Engineer: An exposed phenylalanine stands out on this target, a SWIM-type domain-containing protein, and a small helical binder is built against it.

Target sequence: MSATTSGGDTNTIVAVTERDIRAACEYLFVHSLRDTPGCYHVYGESGAQYFVDLRSGMCTCEDAQYRCPDGGCKHRRRVEFELGEREIPGCIKEHDMDPRLVDALDSVVGEDA

Starting binder: NYKRRAKRILKKRLKQFAGFDMKAPLDAIKSILNSERELSDDDIKLVSNMLDFLERIRKRRNQ

Structure prediction before any mutation:
């Protein structure tokens, strides 16, 4: 949580993290909130509900609250993947992805120029 | 009207999850279906997709 300089200022190669893998591959349901742009509910396989606010980068999950990982928790990353706002590392193959993520990506790609 | 038919079908699907241990997503579905406003096409798609998600989890747990 420190306000130190961002670690993303260098031309680093994007590497896959465990959070990227979980974000792409776990069974998650993402639901945009009708009245609040940039905010989402994310449901996990356990039935837990998490709130993600992309404007602030906040998520109500323990990972985001206590570990504060660079690049965000898996829930925030999943929302960003579904919106096309975060690149999915190429080593994560489509057949390993959660089908709901694949469906979201097909909708984004199908509307490209 | 297809929205009335869709709402009836979705409520029927929801009943199939009685007692299923997924309270938060089930409550979200109930809130949408019991809203006084008319269901939008987006609401129908959302509820259908949430029910598909729950069915997939139920099938996984039964393996």
């Amino acid at each position: 949580m420190s306000a130190t300089t961002s670690g993303g200022d260098t031309n680093t190669i994007v590497a896959v993290t465990e959070r990227d893998i979980r974000a792409a591959c776990e069974y998650l349901f993402v639901h945009s909130l009708r009245d609040t742009p940039g905010c989402y509910h994310v449901y996990g396989e356990s039935g837990a509900q998490y709130f993600v606010d992309l404007r602030s980068g906040m998520c109500t999950c323990e990972d985001a609250q206590y570990r504060c990982p660079d690049g965000g928790c898996k829930h925030r990353r999943r929302v960003e993947f579904e919106l096309g706002e975060r690149e999915i590392p190429g080593c994560i193959k489509e057949h390993d992805m959660d089908p709901r993520l694949v469906d979201a990506l097909d909708s984004v790609v199908g509307e490209d120029a | 009207n297809y929205k009335r038919r869709a709402k009836r079908i979705l409520k029927k699907r929801l009943k199939q999850f009685a007692g299923f241990d997924m309270k938060a997503p089930l409550d979200a579905i109930k809130s949408i279906l019991n809203s006084e406003r008319e269901l939008s096409d987006d609401d129908i798609k959302l509820v259908s997709n949430m029910l598909d998600f729950l069915e997939r989890i139920r099938k996984r747990r039964n393996q």

That phenylalanine is Phe29, on a target strand. What surrounds it?

Analyst: The target's Tyr27, Tyr43 and Arg100 are close by, and the binder's third helix lies across them. There, Leu46, Asn49, Met50 and Phe53 all meet Phe29. Nearer the edges, the binder's Asp43 pairs with the target's Arg34, and Arg60 with its Glu45. All of this, structures and binding outcomes alike, is computed; nothing here has been measured.

Engineer: The first round makes two mutations on helix 3, Asn49 to Leu and Arg61 to Leu. Is the variant a tighter or a looser binder than the parent?

Analyst: Much looser, by prediction, so the parent stays. Asn49 touches Phe29 and its backbone hydrogen-bonds to Arg100, while Arg61's side chain hydrogen-bonds to the backbone of Glu45. The model finds no reliable placement for the variant, so its new contacts can't be read. Leucine at 61 has no polar group to replace that bond, which may contribute.

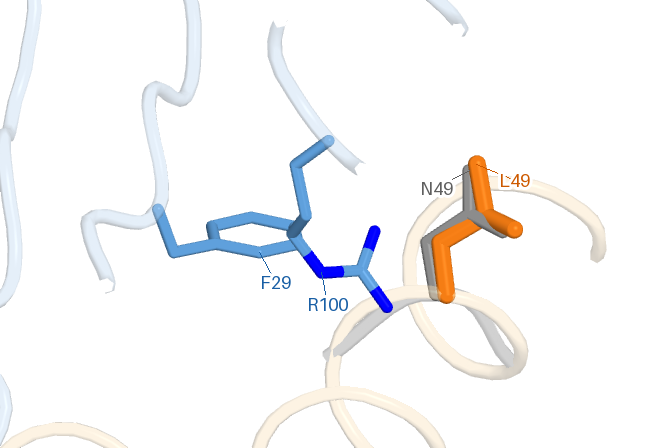
Asn49 to Leu beside the target's Phe29 and Arg100, with the old side chain gray, the new one orange and the target blue, laid onto the earlier design's pose. Only one of the repeated predictions is pictured each time, with dashes for its possible hydrogen bonds; only those that persist from model to model count as bonds in the text.

Engineer: Next, Met22 to Gln in a loop and Asp43 to Tyr on helix 3. Up, down or flat?

Analyst: Far down, as predicted, and the parent is kept. Met22 covers the target's Glu45, Ser46 and Gly47, and Asp43 forms a salt bridge with Arg34. The variant's pose is too uncertain to show what replaces them. A likely factor is charge: tyrosine lacks the negative charge that pairs with Arg34.

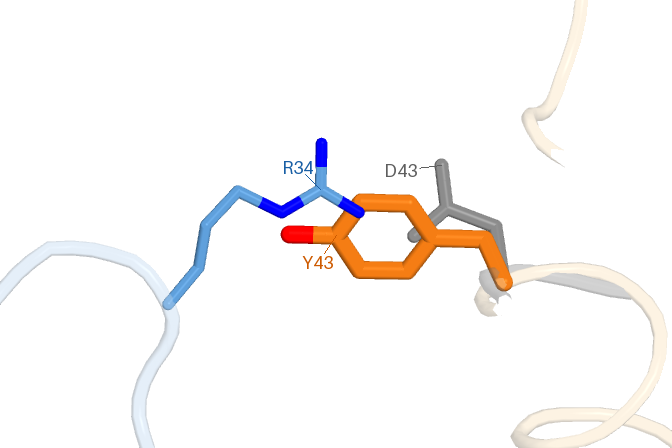
Asp43 to Tyr near the target's Arg34, laid onto the earlier design's pose.

Engineer: Ala28 to Asn on helix 2 comes with Met50 to Gln on helix 3. How does that stack up against the parent?

Analyst: Well behind it in the predictions, so neither mutation is carried forward. Ala28 only grazes Tyr43, whereas Met50 sits against Phe29 and Tyr43. Again the variant has no trustworthy pose. Glutamine is more polar than methionine, which probably suits those aromatic rings less well.

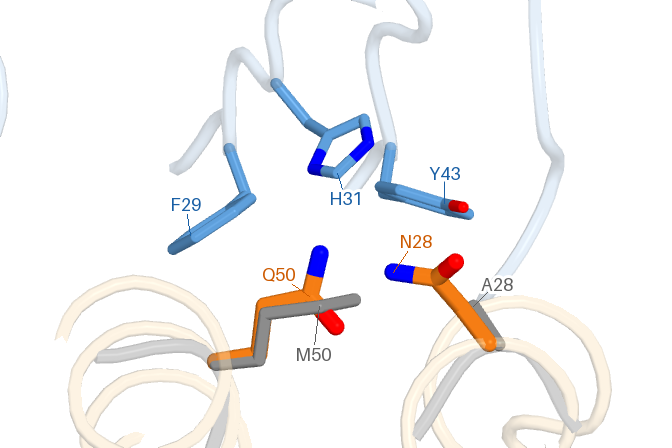
Met50 to Gln and Ala28 to Asn near the target's Phe29, His31 and Tyr43, laid onto the earlier design's pose.

Engineer: Asn49 to Trp and Arg56 to Val, both on helix 3: beneficial, detrimental or neutral?

Analyst: Strongly detrimental, by prediction; the parent stands. Besides Asn49's contacts with Phe29 and Arg100, this round alters Arg56, which lies on Tyr27 and Pro99 and forms a salt bridge with the target's Asp98. The variant's contacts can't be resolved. Valine carries no charge to pair with Asp98, a possible part of the loss.

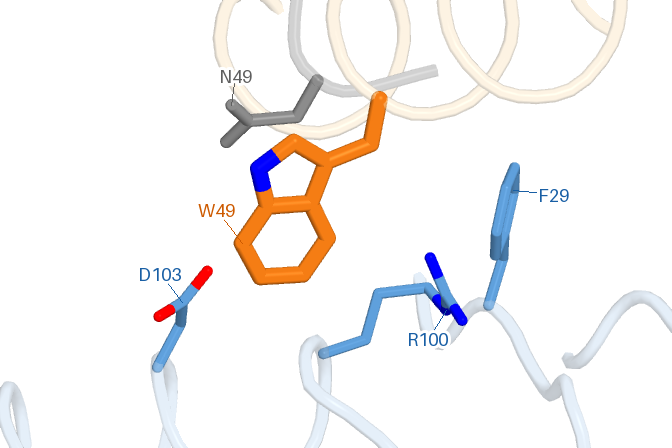
Asn49 to Trp near the target's Phe29, Arg100 and Asp103.

Engineer: Now Asn49 to Glu with Phe53 to Gly, a turn apart on helix 3. Tighter or looser?

Analyst: Much looser, the model predicts, and the parent is unchanged. Phe53 reaches Tyr27, Leu28, Phe29, Tyr43 and Arg100, at the center of the site. No dependable pose emerges for the variant. Glycine has no side chain to fill that space, a plausible main cause, though glutamate at 49 isn't tested separately.

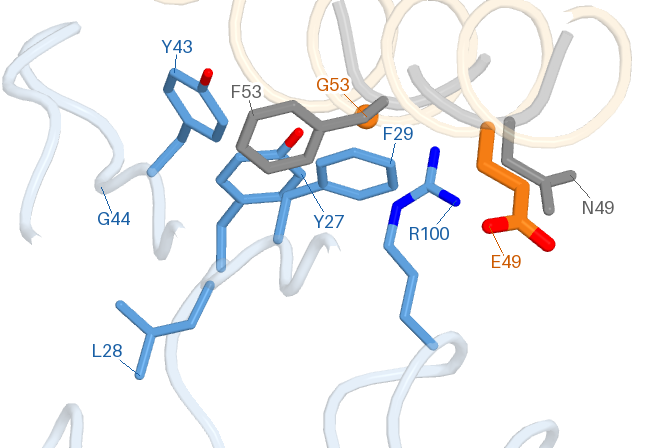
Phe53 to Gly and Asn49 to Glu near the target's Tyr27, Leu28, Phe29, Tyr43, Gly44 and Arg100.

Engineer: Arg37 to Leu in a loop, plus Leu46 to Pro on helix 3. Up, down or flat?

Analyst: Far down in the predictions, so the parent remains. Arg37 sits near the target's Arg34, like charge facing like, so removing it might have been expected to help. Leu46 covers Phe29 and His31. The variant's placement is unreliable, perhaps because proline fits poorly within a helix.

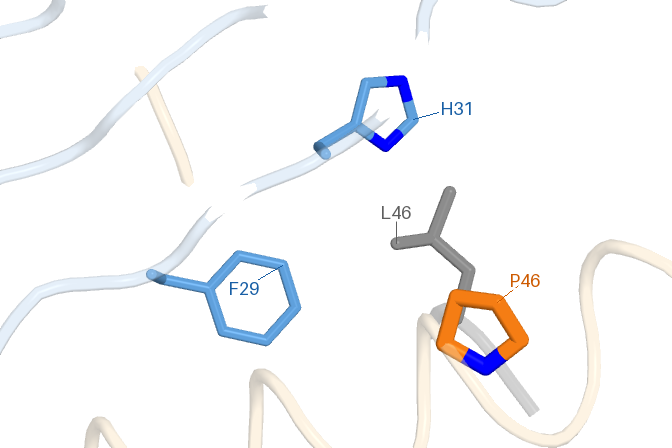
Leu46 to Pro near the target's Phe29 and His31, laid onto the earlier design's pose.

Engineer: The next pair is Ser48 to Ala and Asn49 to Asp, neighbors on helix 3. How does it compare with the parent?

Analyst: Ahead of it, by prediction, and this becomes the new parent. Position 48 has no lasting target contact before or after. Asp49 still meets Phe29, but the backbone bond to Arg100 is gone. Elsewhere, the binder's Ala24 gains a backbone-to-backbone hydrogen bond with Gly47 and contacts with Ala48 and Gln49, while Met22 loses Ser46 and Phe53 loses Arg100. The edited positions don't explain the gain themselves; the closer fit around Ala24 may.

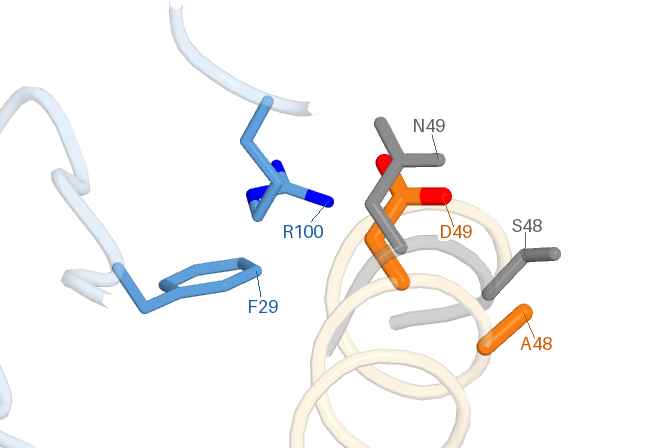
Asn49 to Asp and Ser48 to Ala near the target's Phe29 and Arg100.

Engineer: On that parent, Arg56 to Phe and Ile57 to Ala, further along helix 3. Beneficial, detrimental or neutral?

Analyst: Strongly detrimental, as modelled, so both are dropped. Arg56 touches Tyr27 and Pro99 in this parent; Phe56 keeps only Tyr27. Ile57 covers Tyr27 and Glu45, but Ala57 loses the tyrosine and scarcely reaches the glutamate. Alanine's smaller side chain probably leaves Tyr27 less covered, though the two effects can't be separated.

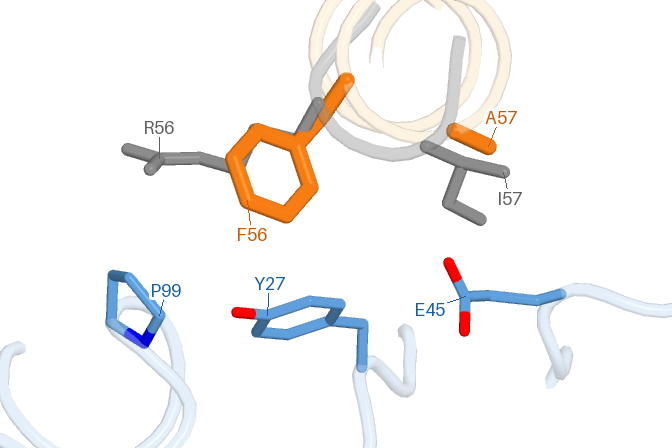
Arg56 to Phe and Ile57 to Ala near the target's Tyr27, Glu45 and Pro99.

Engineer: Ala28 to Lys on helix 2 and Phe53 to Trp on helix 3. Tighter or looser?

Analyst: Tighter, the predictions say, and this is now the parent. Ala28 only brushes Tyr43; Lys28 lies against it. Trp53 keeps Phe53's contacts with Tyr27, Leu28, Phe29 and Tyr43, and adds Gly44 and Arg100. Tryptophan's larger aromatic surface may help, but the round doesn't divide the credit.

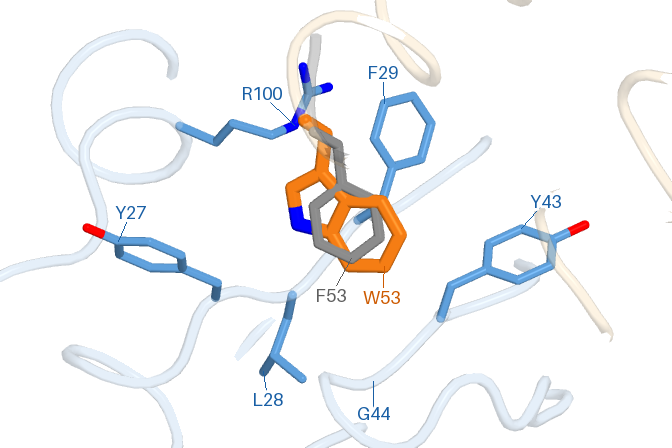
Phe53 to Trp among the target's Tyr27, Leu28, Phe29, Tyr43, Gly44 and Arg100.

Engineer: Near the end of helix 3, Arg60 to Trp and Arg61 to Val. Up, down or flat?

Analyst: Far down, by prediction; the parent holds. Arg60 rests on Tyr27 and forms a salt bridge with Glu45, while Arg61 hydrogen-bonds to that glutamate's backbone. The variant can't be placed with confidence. Losing both polar links to Glu45 at once is a plausible reason.

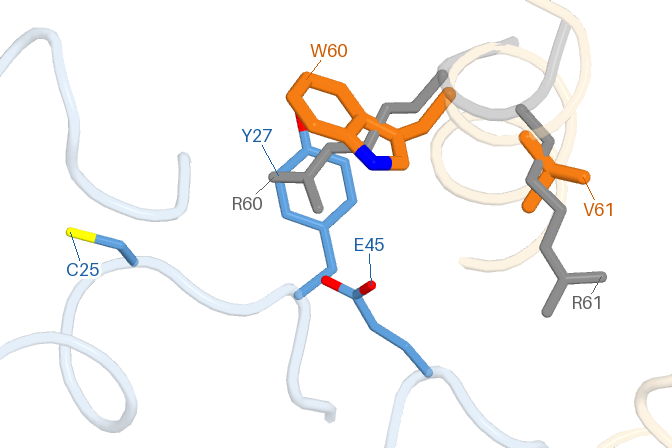
Arg60 to Trp and Arg61 to Val near the target's Cys25, Tyr27 and Glu45, laid onto the earlier design's pose.

Engineer: Ala24 to Asp on helix 2, with Arg60 to His on helix 3. How does this one stack up?

Analyst: Roughly level with the parent in the predictions, and not carried forward. Asp24 keeps Ala24's contacts with Tyr43, Gly47, Ala48 and Gln49, and its side chain adds a hydrogen bond to Gln49's backbone. His60 keeps Tyr27 but loses the salt bridge with Glu45. The gain and the loss may offset each other.

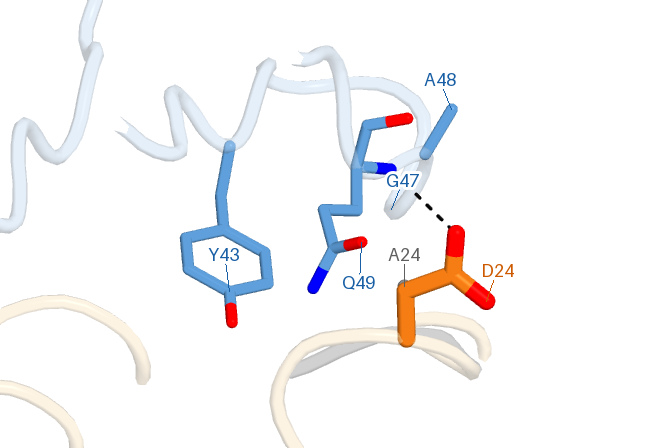
Ala24 to Asp near the target's Tyr43, Gly47, Ala48 and Gln49.

Engineer: Leu46 to Val and Met50 to Ser, both on the helix 3 face over Phe29. Beneficial, detrimental or neutral?

Analyst: Strongly detrimental, by prediction, leaving the parent in place. Leu46 covers Phe29 and His31, and Met50 covers Phe29 and Tyr43. The new contacts are unreadable for want of a firm pose. Both replacements are smaller, so they probably cover less of the rings.

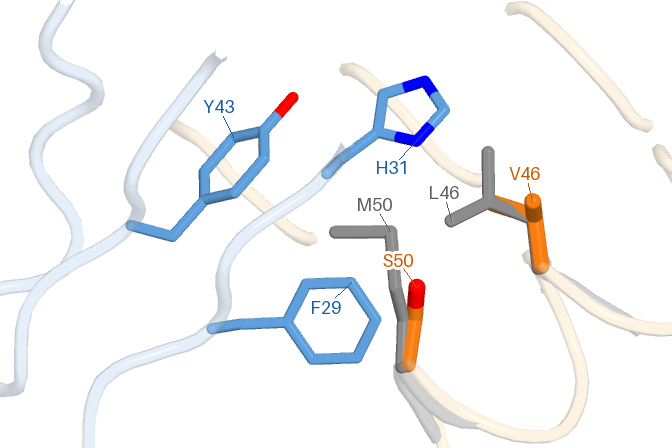
Leu46 to Val and Met50 to Ser near the target's Phe29, His31 and Tyr43, laid onto the earlier design's pose.

Engineer: Met50 to Ala, this time with Arg60 to Phe. Tighter or looser?

Analyst: Much looser, as predicted, so the parent stays. Met50's cover over Phe29 and Tyr43 and Arg60's salt bridge with Glu45 are both at stake, and the variant has no secure pose. Alanine is smaller and phenylalanine uncharged; either change could contribute.

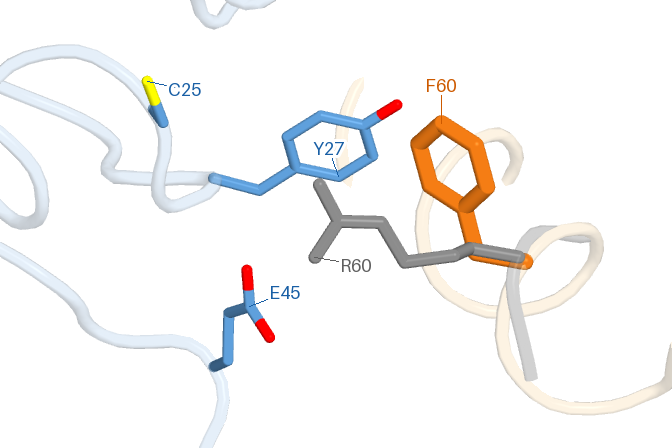
Arg60 to Phe near the target's Cys25, Tyr27 and Glu45, laid onto the earlier design's pose.

Engineer: Helix 1 takes Lys7 to Arg and Gln16 to Lys. Up, down or flat?

Analyst: Flat, by prediction, and the parent is retained. Neither position holds a lasting contact with the target before or after, which fits the lack of effect.

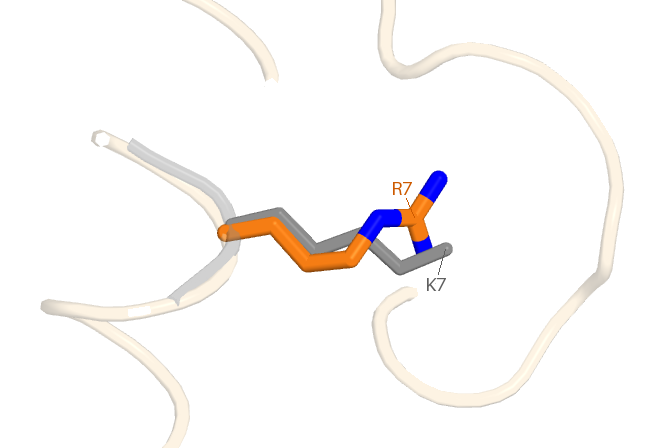
Lys7 to Arg on the binder, with no target residue close enough to be drawn.

Engineer: Back on helix 3, Ile57 to Val and Arg61 to His. How do they compare with the parent?

Analyst: Roughly level, in the model's estimate, so the parent is unchanged. Ile57 touches Tyr27 in this parent, and Val57 touches both Tyr27 and Glu45. His61 loses the hydrogen bond to Glu45's backbone and hardly reaches that residue. Valine is still nonpolar and bulky enough to cover Tyr27, which may balance the loss.

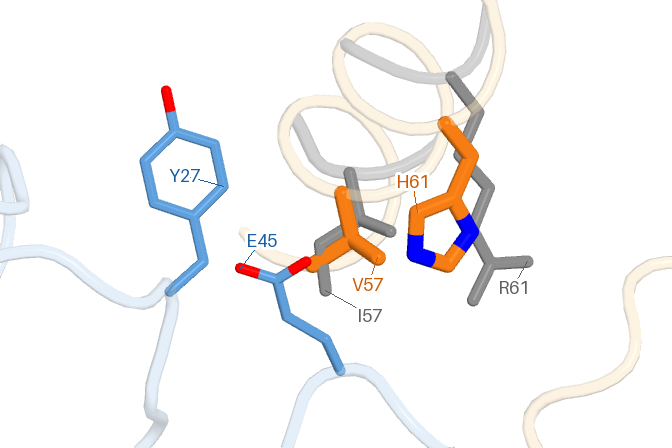
Ile57 to Val and Arg61 to His near the target's Tyr27 and Glu45.

Engineer: Pro25 to Ala on helix 2 and Arg60 to Tyr on helix 3: beneficial, detrimental or neutral?

Analyst: Detrimental, by prediction, though not among the steepest falls; the parent stands. Pro25 covers Tyr43 and Gly47, while Ala25 just skims Tyr43. Tyr60 keeps Tyr27 but gives up the salt bridge with Glu45. Less cover and a lost charge pair could both matter.

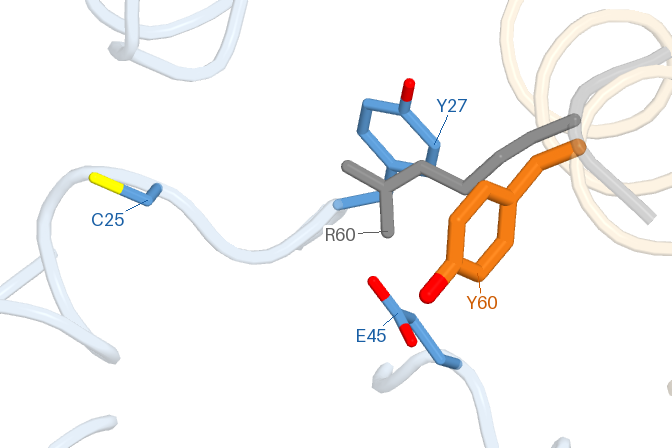
Arg60 to Tyr near the target's Cys25, Tyr27 and Glu45.

Engineer: Which design is the overall best, then?

Analyst: The parent carrying Ala28 to Lys, Ser48 to Ala, Asn49 to Asp and Phe53 to Trp. It is predicted to bind far better than the start, with a confidently modelled interface.

Final binder: NYKRRAKRILKKRLKQFAGFDMKAPLDKIKSILNSERELSDDDIKLVADMLDWLERIRKRRNQ

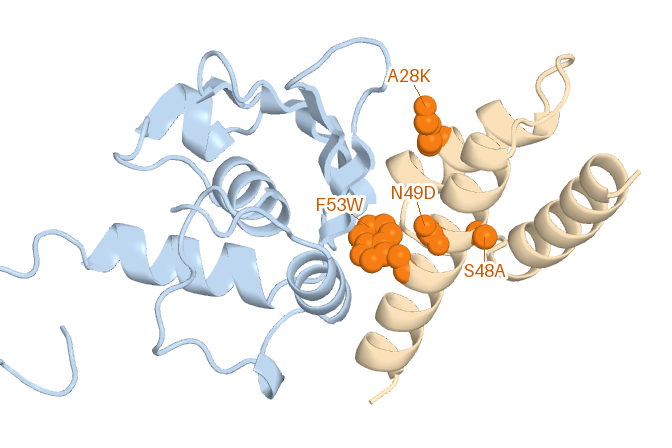
The whole final complex, with the target pale blue, the binder pale orange and the side chains that differ from the start as orange spheres.

Engineer: What does this target want from a binder?

Analyst: The predictions favor a broad aromatic at binder position 53, over the target's Tyr27, Phe29 and Tyr43, and sizeable nonpolar side chains at 46 and 50 beside it. Every replacement tried at 46 or 50 falls far behind, though always with a partner mutation. At 57, valine passes where alanine, paired with a change at 56, does not.

Around that core, charge matters. An acid near the start of helix 3 suits the target's Arg34, and arginine at 60 suits Glu45. Histidine at 60 or 61 is tolerated in the pairs tried, but bulky or nonpolar replacements there always sit in losing pairs. Aspartate at 49 and lysine at 28 appear in winning pairs, so their own shares remain unknown. On helix 2, proline at 25 looks worth keeping, and 24 accepts alanine or aspartate.

What to avoid, then, is shrinking or polarizing the side chains over Phe29, putting proline within helix 3, or stripping both arginine links to Glu45 together. Helix 1's outward positions offer little to gain in the one pair tried.